# Replacements in a minibinder against a GCN5 family acetyltransferase

The target was a GCN5 family acetyltransferase from Sporolactobacillus.

Target sequence: MKWTIERIQPGDREKIIQLVINNWGSEVMVVHDECFHLAEQPGFLAKGGQQILGLLTYRIDQNTDAELLSLDSFQENVGIGSALVKRFLRIEGPKRFYLTTTNDNVRALQFYQKRGFTLCTLRRNAVQHARQLKPEIPLVAENGIPIEHELELEWFKEDDG

Starting binder sequence: MREEVLELFRKLYPEMGKKERRVVIRAIEKGTPAALAYALAFLRYFEKYGYAPPEFQQHNFDDD

Modelled complex:
């Protein structure tokens, strides 16, 4: 199936809401203790015809840095996640692009580092702190790694040099 | 623990999203103590909050 990467438009929001609810049960995501309505964020879609095959959402923070909020793919093994990230890294304005994952998410760590992100911050015990408010947060990942820390990764766009 | 996971999964299944169901199914199929403990915690989290634990949803893609 052929697909293209397109910027999210206001007309896409209802379709994104349904897509996220159908896959995740809610359009709301929590990132570093902050709540985000995914369909209200800027981002990119992978579209094959009228079908959404992937979704990347981001925000511009108060330092004008771009934070990747979510990356979701609905079609396996076709490079959609990679293409969405490449498009995200090309947005104009921000020089610093970053994201957060947890220490157990080895797949995410591998994926982003292979694409040029580098580890910059360890927030020791951040997940354990979050359990003070949400004790139901899983203690151990499916792969057996304790879920304890947040890791921030970053990518710097080069100047016109 | 497996029996607990199956019972809660059966209860919550109609309310869960497609990818959330896959998480629990995969863990049941793997069947290790860590996988089953994770599935149970995932289901209890979903039961209380109505959405998946953030780390699972945030970075969900099929590329290497």
């Amino acid at each position: 199936m052929k697909w293209t990467i397109e910027r999210i438009q206001p007309g896409d929001r209802e379709k994104i809401i349904q897509l996220v609810i159908n896959n995740w049960g809610s359009e709301v995501m929590v990132v570093h203790d902050e709540c985000f309505h995914l369909a209200e964020q800027p981002g990119f879609l992978a579209k094959g015809g009228q079908q959404i095959l992937g979704l990347l959402t981001y925000r511009i923070d108060q330092n004008t840095d771009a934070e990747l909020l979510s990356l979701d793919s609905f079609q396996e093994n076709v490079g959609i996640g990679s293409a969405l990230v490449k498009r995200f890294l090309r947005i104009e304005g921000p020089k610093r692009f970053y994201l957060t994952t947890t220490n157990d998410n080895v797949r995410a760590l591998q994926f982003y580092q292979k694409r040029g992100f580098t580890l910059c911050t360890l927030r020791r015990n951040a997940v354990q702190h979050a359990r003070q408010l949400k004790p139901e947060i899983p203690l151990v990942a499916e792969n057996g790694i304790p879920i304890e820390h947040e890791l921030e990764l970053e990518w710097f766009k080069e100047d016109d040099g | 623990m497996r029996e607990e996971v199956l019972e809660l999964f059966r209860k919550l299944y109609p309310e869960m999203g497609k990818k959330e169901r896959r998480v629990v199914i995969r863990a049941i199929e793997k069947g290790t103590p860590a996988a089953l403990a994770y599935a149970l915690a995932f289901l209890r989290y979903f039961e209380k909050y109505g959405y998946a634990p953030p780390e699972f949803q945030q970075h969900n893609f099929d590329d290497d």

All structures and effects on binding came from computation, not from experiment.

## 1. E55->R

For E55->R, predicted binding to the target was much lower. This helix 4 position made little contact before or after, but binder A52, P54 and Q57 lost packing against target W24, V30 and M29, respectively, suggesting a shifted segment. The starting design remained the parent sequence.

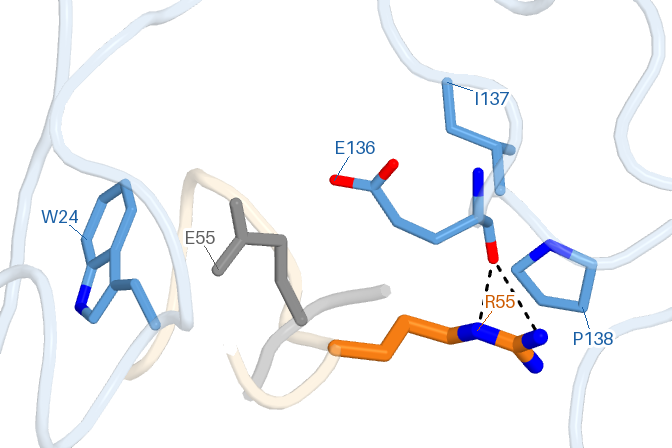
E55->R near target W24 and E136, with the old binder laid onto the new pose (old side chain gray, new orange, target residues blue). Each close-up shows one of several predicted models, with close polar atoms joined by dashes; the description keeps to bonds found in a majority of the models.

## 2. P54->E

The computed effect of P54->E on binding was essentially null. Both side chains rested against target V30 from helix 4, so that contact apparently did not require proline. P54 was retained.

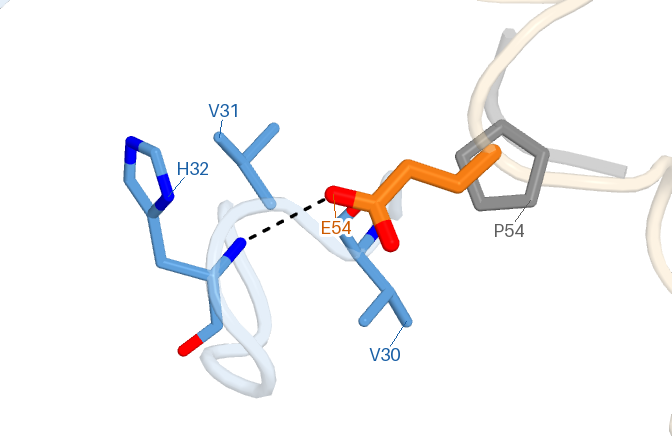
P54->E beside target V30, V31 and H32.

## 3. H59->R

In the model, H59->R rendered the binder less sticky toward the target. The loop histidine had nestled among target L99, T101, A108 and Y112, hydrogen-bonding to Y112 and the T100 backbone. Arginine instead reached target N105 and formed a salt bridge with D104, apparently poor compensation for leaving that pocket. H59 stayed.

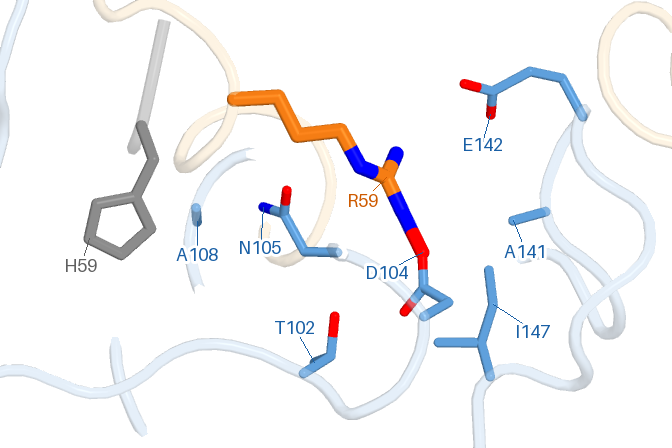
H59->R with target D104, N105 and A108.

## 4. Y45->F + Q58->R

For Y45->F + Q58->R, predicted binding was higher. In helix 3, F45 preserved the packing against target K134, E136 and I137. In helix 4, R58 still lay against target M29 and V31 and added a salt bridge to E67. The positive charge plausibly helped, although neither replacement was tested alone. This became the parent sequence.

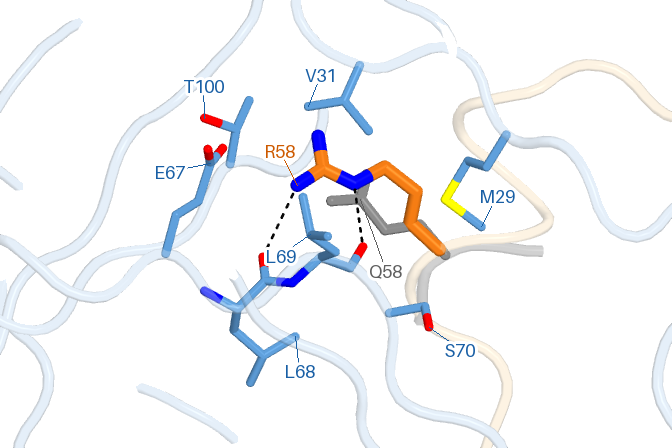
Q58->R with target M29, V31 and E67.

## 5. K19->G + R26->K

The modelled effect of K19->G + R26->K, both in helix 2, was unfavorable. Glycine kept a backbone hydrogen bond to target N23 but gave up lysine's packing, including against W24 and F74, and its salt bridge to D72. K26 did not maintain arginine's bridge to target E76. Either loss could have mattered, and the pair was dropped.

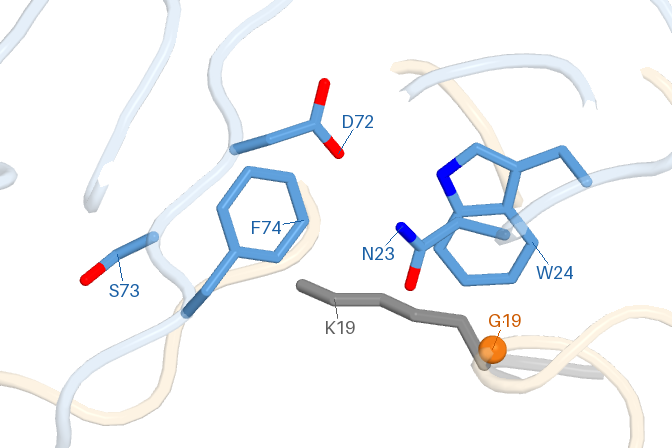
K19->G with target W24, D72 and F74.

## 6. R58->K + D64->N

R58->K + D64->N left the modelled binder about as sticky as before. K58 lost the bridge to target E67 but hydrogen-bonded to T100, while the binder's last residue kept its backbone bond to target R115. That particular salt bridge therefore seemed replaceable. The parent sequence was unchanged.

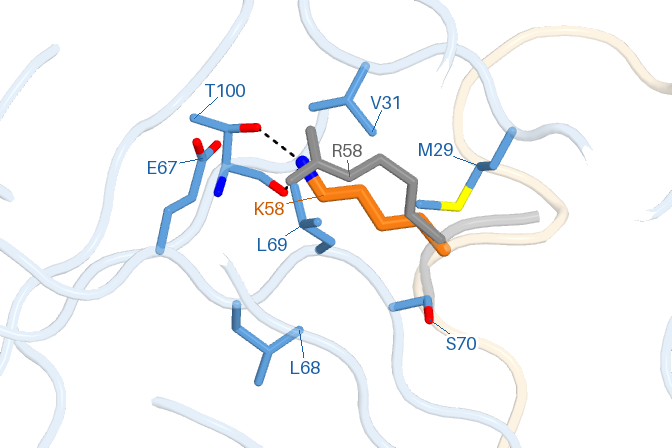
R58->K with target M29, E67 and T100.

## 7. R26->Y + N60->M

For R26->Y + N60->M, expected binding was much lower, and the binder could not be placed reliably. In the parent sequence, R26 paired with target E76, while loop residue N60 touched target W24 and made backbone hydrogen bonds with L71 and S73. The two effects could not be separated, and neither replacement was kept.

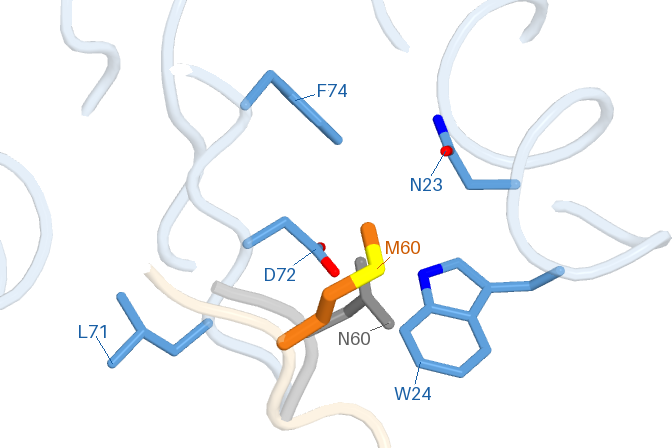
N60->M near target W24, L71 and D72.

## 8. F61->W

The predicted effect of F61->W on binding was negligible. The larger ring kept this loop position against target L71, F111 and Y112 and also reached R107 and A108. Binder D63 and D64 lost contacts, perhaps cancelling the gain. F61 stayed.

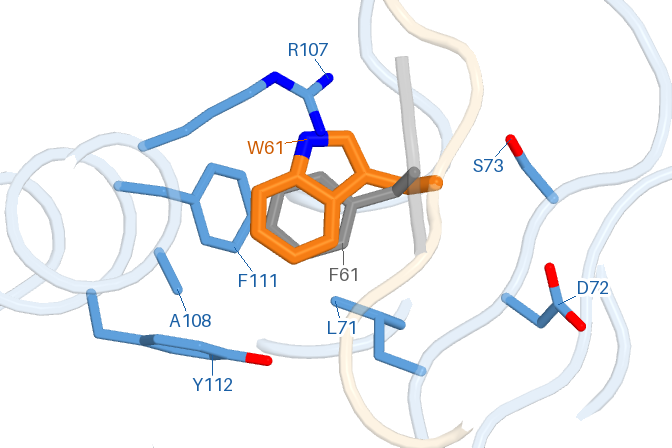
F61->W among target L71, R107, F111 and Y112.

## 9. G17->V + F45->Q

G17->V + F45->Q made the binder far less sticky in the prediction, with no dependable bound arrangement. Loop residue G17 had only grazed the target, whereas F45 had covered target K134, E136 and I137. Valine may have strained the loop, or glutamine may have replaced the ring poorly. Both were discarded.

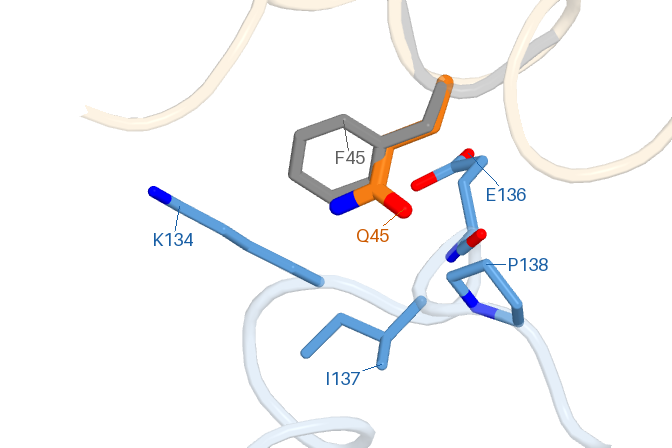
F45->Q near target K134, E136 and I137, with the variant laid onto the earlier design's pose.

## 10. Q57->N + H59->F

For Q57->N + H59->F, computed binding was lower. The shorter N57 in helix 4 reached target W24 but no longer M29. F59 found hydrophobic contacts with target L68, L99 and Y112, but its ring could not reproduce histidine's hydrogen bonds. Both losses may have contributed, and the parent sequence stood.

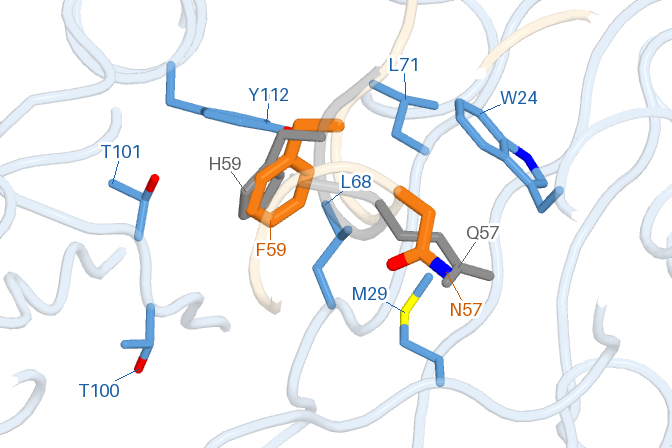
Q57->N + H59->F with target W24, M29, T100 and Y112.

## 11. K18->P + Y38->K

The predicted effect of K18->P + Y38->K was strongly unfavorable, and the complex was too uncertain to interpret. Proline may have distorted helix 2 where the K18 backbone had bonded to target N22. In helix 3, lysine removed a ring that had rested on target P138, A141 and E142. Neither was carried forward.

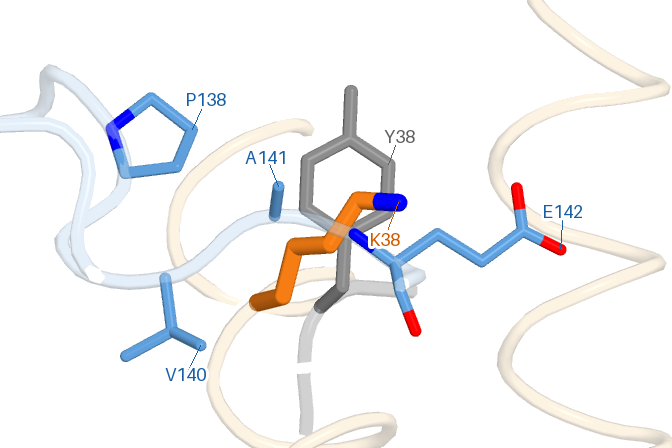
Y38->K near target P138, A141 and E142.

## 12. K30->Y + N60->I

In the model, K30->Y + N60->I rendered the binder far less sticky, with no trustworthy placement. K30 in helix 2 had leaned on target E142. As in step 7, a hydrophobic residue displaced N60, hinting that asparagine supported the loop's backbone pairing, though both steps included another replacement. The pair was dropped.

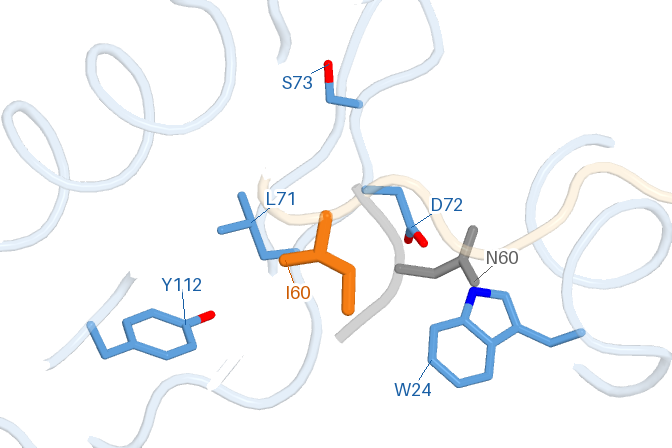
N60->I near target W24, L71 and S73.

## 13. E20->Q

For E20->Q, predicted binding was higher. This helix 2 residue stayed against target W24 and gained hydrogen bonds to the backbone of W24 and G25. An amide can donate to backbone carbonyls where a carboxylate cannot, which probably explained the gain. Binder F46 and Y51 also picked up packing, although D63 and D64 lost hydrogen bonds. Q20 entered the parent sequence.

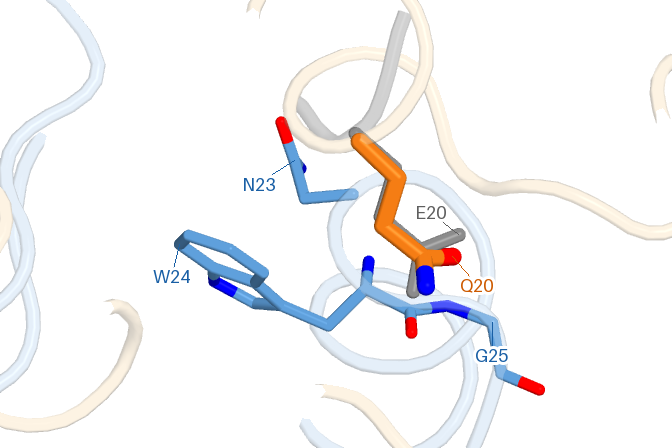
E20->Q with target N23, W24 and G25.

## 14. Y49->F

The computed effect of Y49->F was roughly neutral. The helix 3 ring still lay against target K134 and E136, so the hydroxyl's lost hydrogen bond to E136 seemed to matter little. Y49 was retained.

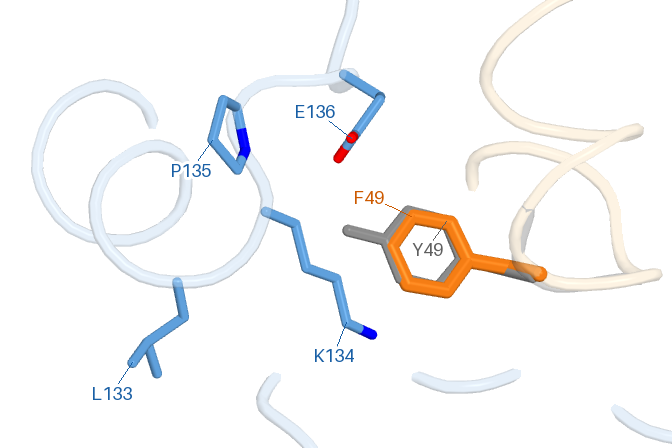
Y49->F beside target K134 and E136.

## 15. V23->I + T32->D

V23->I + T32->D rendered the modelled binder stickier toward the target. Valine had made no persistent contact from helix 2, whereas isoleucine, one carbon larger, reached target W24 and E142. Binder Y51 also gained packing against target V28. Loop position 32 had no lasting contact in either form, making I23 the likelier contributor, though it was not tested alone. Both joined the parent sequence.

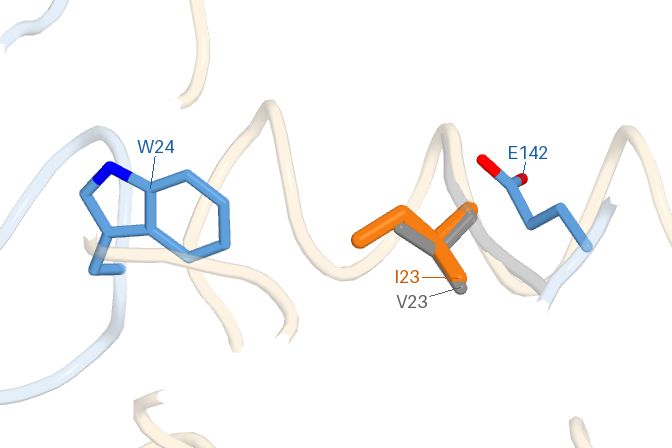
V23->I with target W24 and E142.

## 16. R58->Y + D63->I

For R58->Y + D63->I, predicted binding was much lower. Tyrosine kept contact with target M29 and V31 but offered no positive charge to E67. In the tail, I63 traded packing against target F111 for a backbone hydrogen bond with N77. Losing either charge could have been costly, and both replacements were discarded.

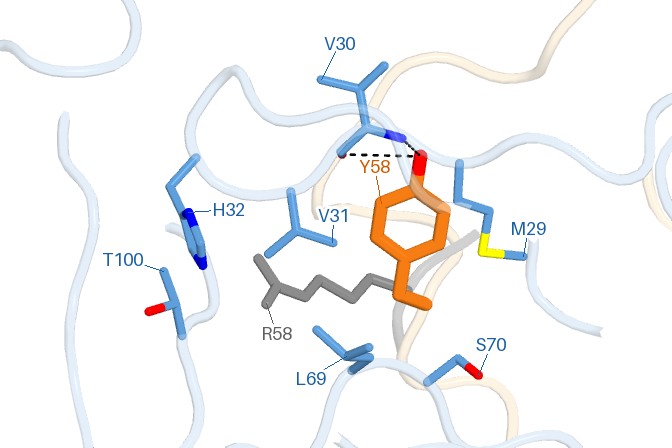
R58->Y with target M29, V30 and V31.

## 17. Y51->M

The modelled effect of Y51->M on binding was strongly unfavorable. The loop tyrosine had lain against target V28 and V30 while hydrogen-bonding to K134, whereas methionine only brushed the surface. The rigid ring and its hydroxyl probably served to link two stretches of the target. Y51 stayed.

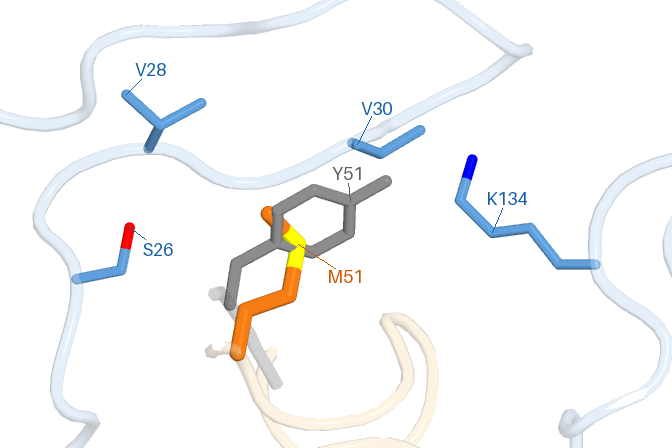
Y51->M with target V28, V30 and K134.

## 18. G17->Y + D62->E

G17->Y + D62->E was predicted to make the binder far less sticky. Y17 gained packing along target N22 to G25, but binder K18 and Q20 lost their backbone bonds to target N23. In the tail, E62 lost the backbone hydrogen bond to target S73. The added bulk may have disturbed backbone pairing, and neither replacement was kept.

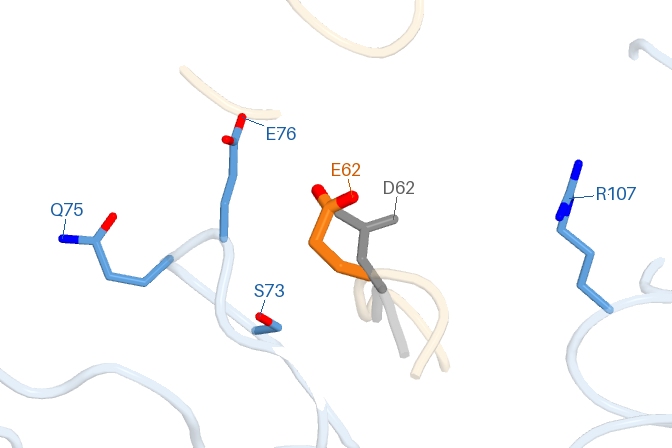
D62->E near target S73 and E76.

## The resulting design and what the predictions favored

The best design carried E20->Q + V23->I + T32->D + Y45->F + Q58->R. Its predicted binding was far better than that of the starting design, and its interface was modelled with confidence.

Final binder sequence: MREEVLELFRKLYPEMGKKQRRIVIRAIEKGDPAALAYALAFLRFFEKYGYAPPEFQRHNFDDD

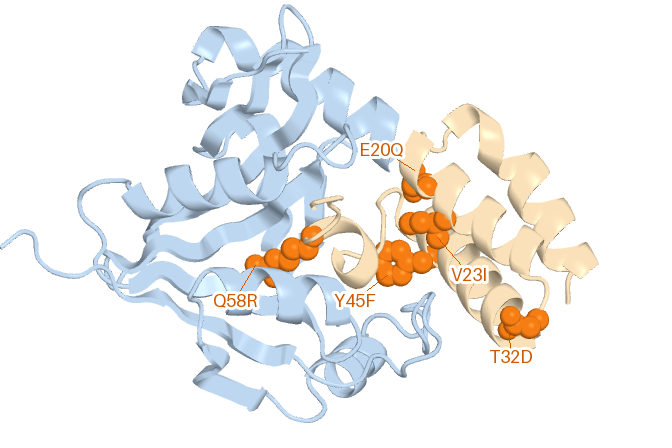
The final complex, with the target pale blue, the binder pale orange and side chains that differ from the start as orange spheres.

Around target W24, the predictions favored a neutral amide at binder position 20 and, on evidence from paired replacements, isoleucine at 23 and lysine at 19. They favored tyrosine at 51, spanning target V28, V30 and K134, and histidine at 59, hydrogen-bonded to target T100 and Y112. A long, positive side chain seemed to suit position 58. Aromatic rings served at 45, 49 and 61, with no apparent need for a hydroxyl at the first two or a larger ring at the last.

The predictions disfavored arginine at binder positions 55 and 59 and methionine at 51. Less certainly, because these came in pairs, they argued against enlarging G17, placing proline at 18, making N60 hydrophobic, removing the rings at 38 or 45, or putting tyrosine at 58.